The site on PhnB protein from Bowdeniella asks a binder to cover a largely hydrophobic stretch of β-strands and a neighbouring proline- and tryptophan-bearing loop, while accommodating the acidic and amide side chains among them. The starting design is a 64-residue minibinder that meets this surface with two helices. All structures here are predicted, and every binding outcome is computed from them rather than measured.

Target sequence: MTITAIPQLAFTTNAKEAMTYYATILGGEVSFTYLKDLDPTSAAPDLVAHAVLTSECGVTIYASDDCMTGGSDENIGSSRTDVALVSDDHGSVDHLTGVIEAIAAEGTMVCPVSVQPWGDLFGCATDKYGNTWMVNLPAS

Starting binder: SDPPYPPLRFVMDKFSEYLRRSGRSPEELERAFEAFRELLRRIFVAPDGKPNEERVDRMIAELR

Computed backbone of the complex, before any changes:
Amino acid sequence: MTITAIPQLAFTTNAKEAMTYYATILGGEVSFTYLKDLDPTSAAPDLVAHAVLTSECGVTIYASDDCMTGGSDENIGSSRTDVALVSDDHGSVDHLTGVIEAIAAEGTMVCPVSVQPWGDLFGCATDKYGNTWMVNLPAS
Amino acid sequence: SDPPYPPLRFVMDKFSEYLRRSGRSPEELERAFEAFRELLRRIFVAPDGKPNEERVDRMIAELR
Repeated sequence: MTITAIPQLAFTTNAKEAMTYYATILGGEVSFTYLKDLDPTSAAPDLVAHAVLTSECGVTIYASDDCMTGGSDENIGSSRTDVALVSDDHGSVDHLTGVIEAIAAEGTMVCPVSVQPWGDLFGCATDKYGNTWMVNLPAS
Repeated sequence: SDPPYPPLRFVMDKFSEYLRRSGRSPEELERAFEAFRELLRRIFVAPDGKPNEERVDRMIAELR
């Protein structure tokens, strides 16, 4: 029996833009299901009901817009999701570094990727949507 | 605002675990504390863009 945990990112109306942006950074593809695909008469047809990002490096991320309120966000500030990208493959160092740098380029660099006193490679940045990304690679 | 920083919990747990290991000299521990202090200064930035030195100092003191 296998159980997998997948981050679900919550947006108000801009999940399409955000997930397209993340796919560029992570190297991957996004599939979208829109509210109009479920209800053609929807007053907010372009909201993303469900999005799936699948990266070439094996990351899977879900996202959605606030289809319950039509964009009236009851979860402002309380639904932020932080994502940790973890690898024990030291061939991933350049990729993980590039991810944090790309996120920080339009967001905020919190901690540049570097080796920490406990031996791990660690870095952290907040993206332009307010989501925080960290990367960690344990000491070999 | 000053939202909770999940990276803070992660690095605090990692550094606490490191501090519990044996075999570190006092000099190695001091260097590790200095490096960790710099990490915390990057995490805790006040609205004016400067590190929150008081909060960083308190967190370091609690680890000692």

On binder helix 1, P7 and F10 lie against the target's strands, while V11, K14, F15 and Y18 gather around target W118, and K14 forms a salt bridge with target D120. Helix 2 sets A35, F36, L39 and R42 against target C111 and the Q116–W118 segment. Each step is compared with the parent, the best design up to that point.

## Step 1: F36Y

The F36Y variant has lower predicted affinity than the parent. In the parent, F36 on helix 2 rests against target W118; with tyrosine there, the complex cannot be modelled reliably. The added hydroxyl may be costly to bury beside the indole ring.

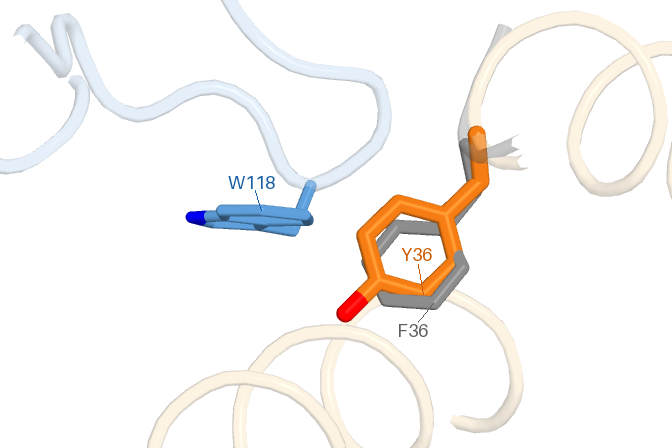
F36Y overlaid on the parent's pose, with the old side chain in gray, the new one in orange and target W118 in blue. Only one of the repeated predictions is pictured each time, with dashes for its possible hydrogen bonds; the description keeps to bonds found in a majority of the models.

## Step 2: F15V/L39E

The binder with F15V/L39E is predicted to be weaker than the parent. Binder F15 originally contacts target P117 and W118, and L39 contacts target C111, Q116 and W118, but the variant has no dependable placement. Shrinking one hydrophobic side chain and charging the other could each do harm, and their effects cannot be separated.

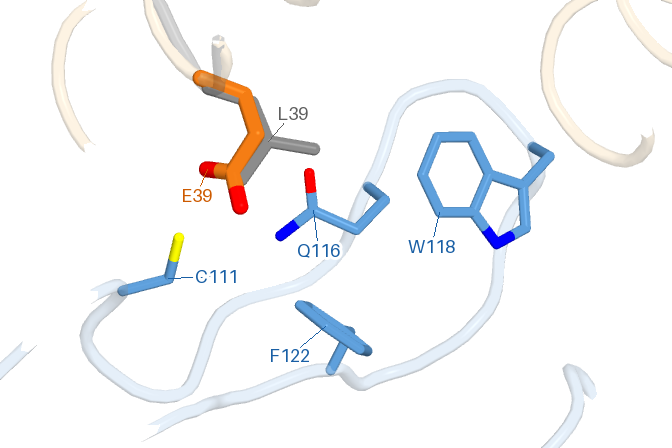
L39E overlaid on the parent's pose, with target C111, Q116, W118 and F122.

## Step 3: L29R

With L29R in place, predicted binding stays level. Neither leucine nor arginine at this helix 2 position touches the target consistently, which probably explains the tolerance. Binder F10 picks up a contact with target V86 without evident benefit, and the substitution is not kept.

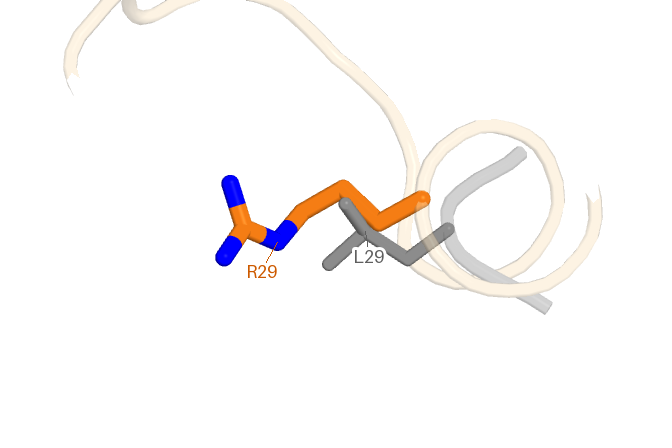
L29R, with no target residue near enough to be drawn.

## Step 4: K14V

Computed affinity for the K14V variant is lower than the parent's. On helix 1, K14 lies against target W118 and pairs its amine with target D120, whereas the valine variant yields no trustworthy complex. A short, β-branched side chain probably lacks the reach to cover the tryptophan, and it cannot form the salt bridge.

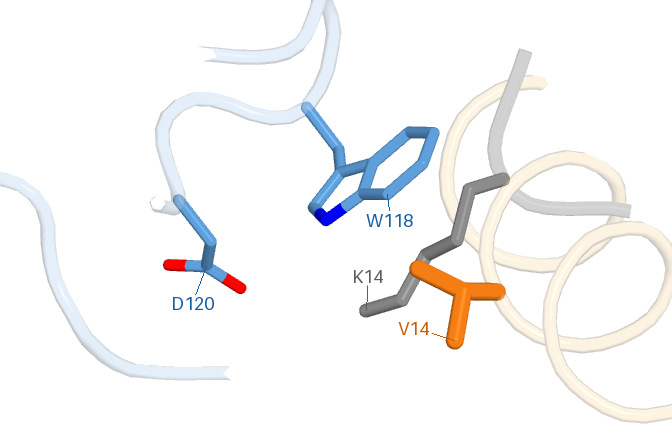
K14V beside target W118 and D120.

## Step 5: K14H

K14H makes a weaker predicted binder than the parent. Its bound arrangement is uncertain, so the fate of the contacts with target W118 and D120 is unknown. A compact, mostly uncharged imidazole is plausibly a poor replacement for lysine's long, flexible chain.

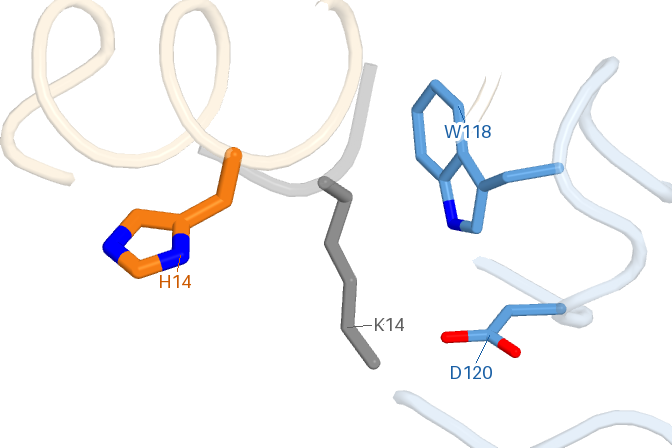
K14H overlaid on the parent's pose, near target W118 and D120.

## Step 6: K14M/R42F

With K14M/R42F, modelled binding holds about level. Binder M14 keeps the contact with target W118 but gives up the salt bridge, while F42 on helix 2 retains target C111 and adds P112. Methionine may mimic the unbranched stem of lysine, or a gain at position 42 may offset a loss at 14. Neither substitution is carried forward.

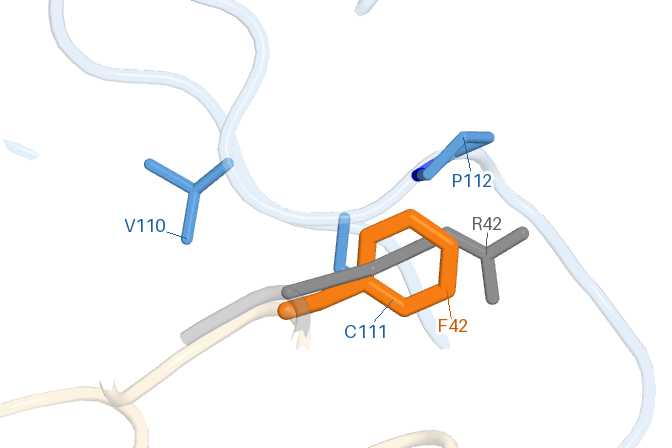
R42F with target V110, C111 and P112.

## Step 7: L39W

The L39W variant shows lower predicted affinity than the parent. Binder L39 fits among target C111, Q116 and W118, and no convincing complex emerges with tryptophan in its place. The indole is probably too bulky for a space that suits leucine.

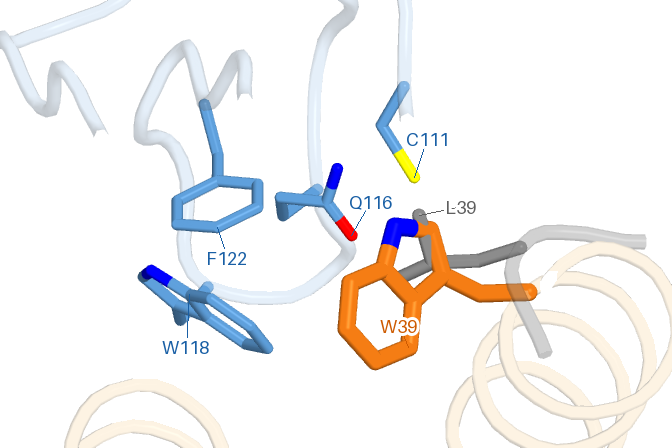
L39W among target C111, Q116, W118 and F122.

## Step 8: F10M

The binder carrying F10M is expected to be weaker than the parent. On helix 1, F10 covers target F122, M134 and N136, while the methionine variant cannot be positioned with confidence. Methionine is also hydrophobic, so the result suggests that these strands favor the broad, rigid face of a ring.

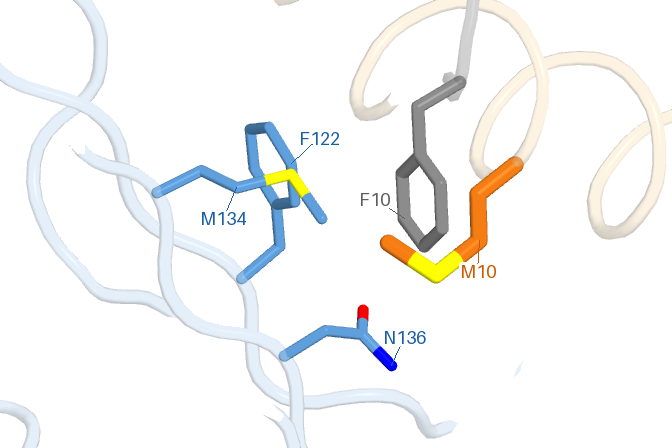
F10M against target F122, M134 and N136.

## Step 9: A35E

With A35E in place, predicted binding rises, and this variant becomes the parent. Alanine on helix 2 sits against target P117, which the glutamate only grazes. Binder F10 gains target V86, but the same contact brings no improvement in step 3, so the contacts do not explain this result.

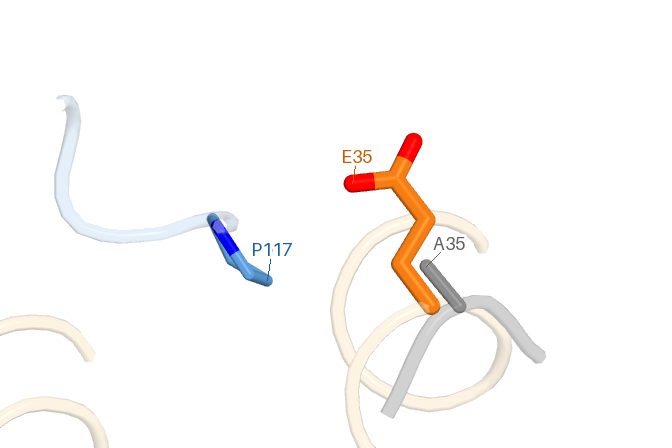
A35E next to target P117.

## Step 10: P6G/A32K

The P6G/A32K variant has higher computed affinity than the parent, and both substitutions are kept. Near the start of helix 1, a marginal contact between P6 and target D82 gives way to a backbone hydrogen bond from G6. Glycine has the amide hydrogen that proline lacks, as well as more flexibility, and either could permit this bond.

On helix 2, K32 contacts target P117 as alanine did. Elsewhere, binder P7 gains target T132 and binder F36 gains target P117, while binder F15 and Y18 lose target W118 and P117, respectively. The hydrogen bond is a plausible contributor, but neither substitution is tested alone.

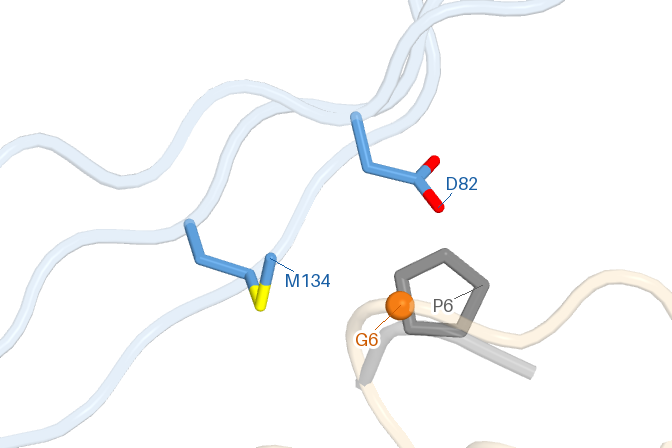
P6G with target D82 and M134.

## Step 11: Y5R

Y5R gives a stronger predicted binder than the parent and is carried forward. In the loop before helix 1, tyrosine and arginine both merely brush target D82. Attraction between opposite charges may help, although no new contact accounts for the gain.

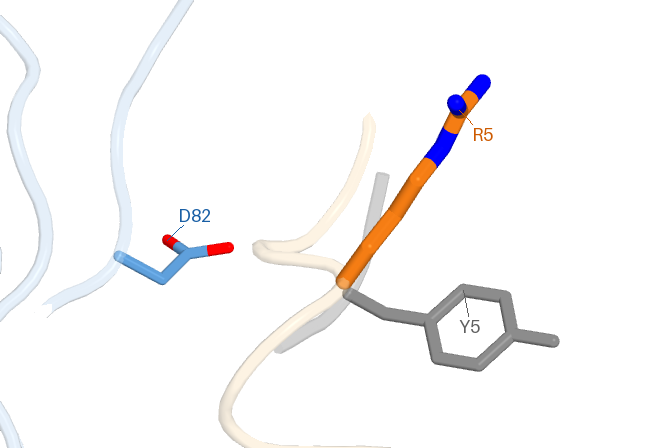
Y5R near target D82.

## Step 12: K14L

With K14L, predicted binding falls. In the current parent, K14 contacts target W118 without a steady salt bridge, and leucine also reaches W118, so no lost contact explains the decline. Together with the earlier variants, this hints at a preference for a long, unbranched side chain, perhaps aided by positive charge near target D120.

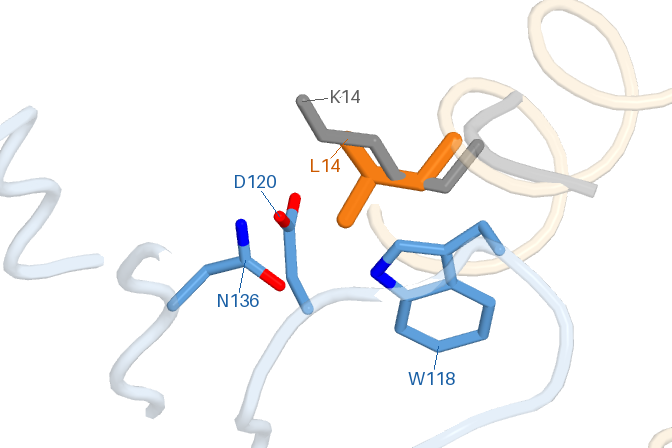
K14L with target W118, D120 and N136.

## Step 13: P7D

The P7D variant has far lower predicted affinity than the parent. On helix 1, P7 nestles against target C124, T132 and M134; with aspartate, no reliable binding mode is found. The substitution would put a carboxylate on a mostly nonpolar patch near target D82, likely incurring both a desolvation cost and charge repulsion.

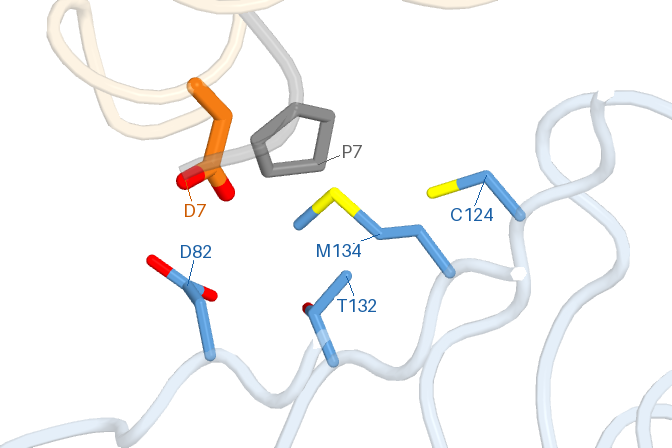
P7D overlaid on the parent's pose, with target D82, C124, T132 and M134.

## Step 14: L39F

The binder with L39F is modelled as weaker than the parent. Phenylalanine touches target C111, Q116, W118 and F122, just as leucine does, and binder P7 and I43 gain contacts with target D82 and V110, respectively. The contacts alone thus do not account for the loss. As with L39W, an aromatic ring may fit this space less comfortably than leucine.

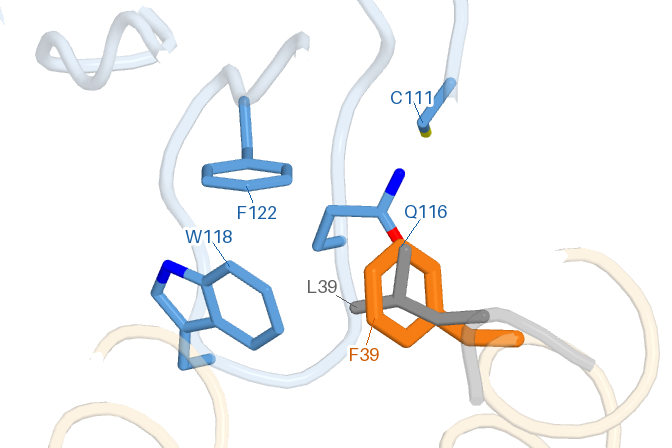
L39F among target C111, Q116, W118 and F122.

## Step 15: R42Q

With R42Q in place, computed binding is about unchanged, and the parent is retained. Arginine leans on target C111, whereas glutamine only skims target V110, C111 and P112, and binder F10 loses target A84 and V86. Position 42 appears permissive, consistent with step 6, and its positive charge seems dispensable.

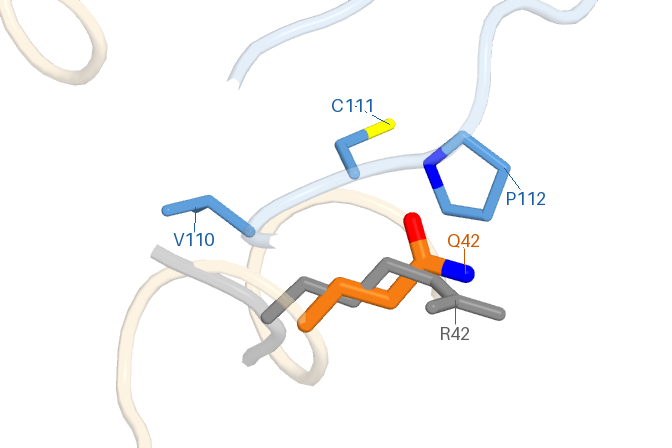
R42Q beside target V110, C111 and P112.

## Step 16: R5K/K14Y

Predicted affinity for the R5K/K14Y variant is far below the parent's. Binder R5 lightly touches target D82 and K14 lies on target W118, but the variant's placement is too uncertain to assign contacts. R5K preserves charge, so the bulky ring at the sensitive position 14 is the likelier cause, though this pair cannot establish that.

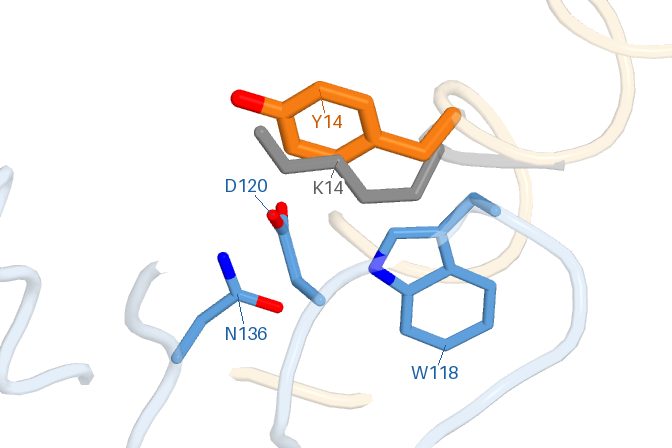
K14Y overlaid on the parent's pose, with target W118, D120 and N136.

## Step 17: P47F

The binder with P47F is predicted to be stronger than the parent and replaces it. At the far end of helix 2, proline makes no persistent target contact. Phenylalanine reaches target V110, and the adjacent binder A46 now meets V110 as well. The gain probably comes from extending the hydrophobic interface over this strand residue.

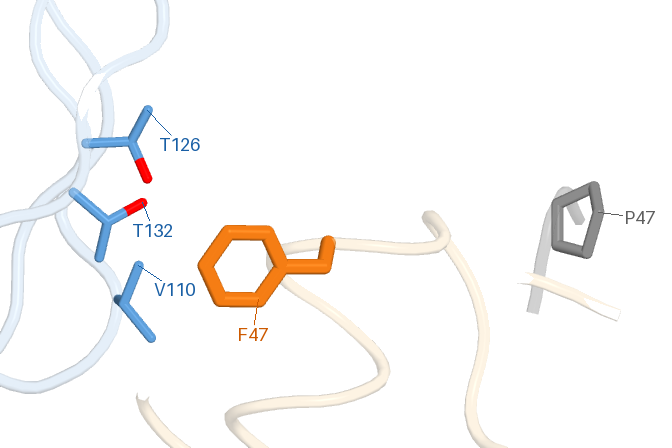
P47F with target V110, T126 and T132, the earlier binder overlaid on the new pose.

## Step 18: A46L

With A46L, modelled binding drops. Both alanine and leucine at this helix 2 position contact target V110, leaving the cause unclear. The larger side chain may crowd a close approach that a methyl group allows.

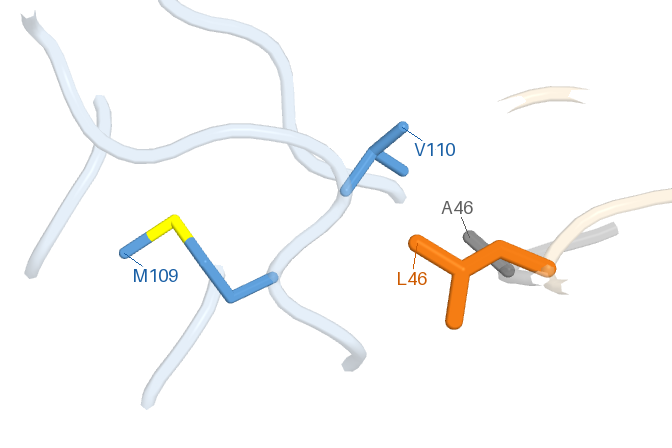
A46L next to target M109 and V110.

## Step 19: F10S

The F10S variant has far lower computed affinity than the parent. Binder F10 spans target A84, V86, F122, M134 and N136, of which serine retains only M134. The hydrogen bond from binder G6 to target D82 also disappears, and a new contact between binder I43 and target V110 does not compensate. Taken with F10M, this suggests that the phenyl ring anchors helix 1 on the strands.

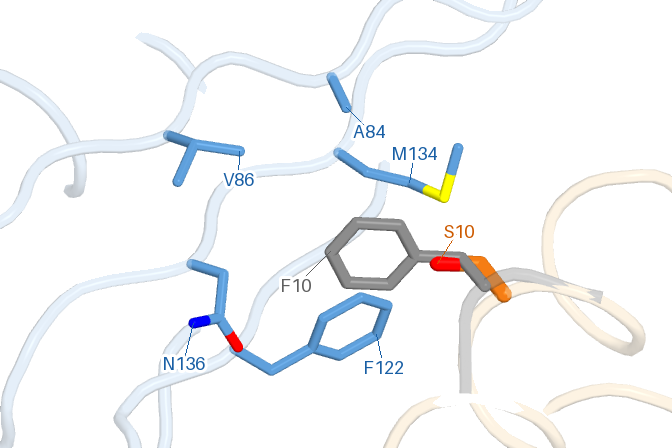
F10S with target A84, V86, F122, M134 and N136.

## The resulting design

The best design overall is the one from step 17, which carries Y5R/P6G/A32K/A35E/P47F. It is predicted to bind far better than the starting design, and its interface is modelled with confidence.

Final binder: SDPPRGPLRFVMDKFSEYLRRSGRSPEELERKFEEFRELLRRIFVAFDGKPNEERVDRMIAELR

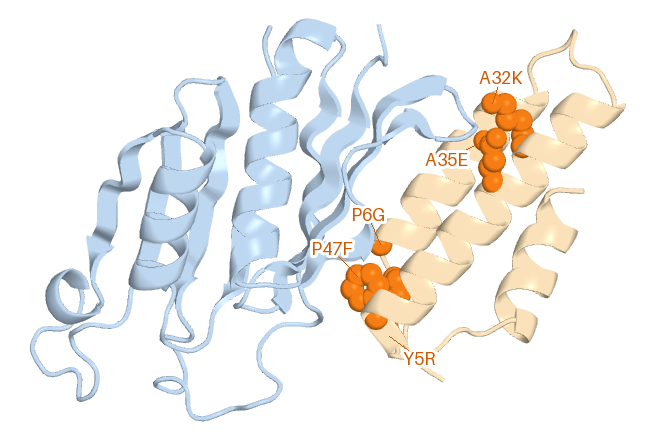
The whole final complex, with the target in pale blue, the binder in pale orange and the side chains that differ from the start as orange spheres.

## What this target wants

The predictions favor a closely fitted hydrophobic core. On the target's strands, this means a compact nonpolar residue such as proline at binder position 7 and phenylalanine at 10. Around target W118, it means phenylalanine at binder position 36, leucine at 39 and a long, unbranched side chain at 14, where lysine is best supported. Binder V11, F15 and Y18 also cover the target's P117–W118 loop, although none is varied alone.

The predicted gains lie around this core. Near target D82, they favor arginine at binder position 5 and glycine at 6, the latter tested only together with lysine at 32. Glutamate at binder position 35 is favored for reasons that remain unclear. Over target V110, the preference is for phenylalanine at binder position 47 beside a small residue at 46. Binder positions 29 and 42 appear tolerant.

The predictions argue most strongly against aspartate at binder position 7 and a small polar residue at 10. They also disfavor methionine at 10, branched or ring-bearing side chains at 14, an added hydroxyl at 36, aromatic bulk at 39 and a side chain as large as leucine at 46.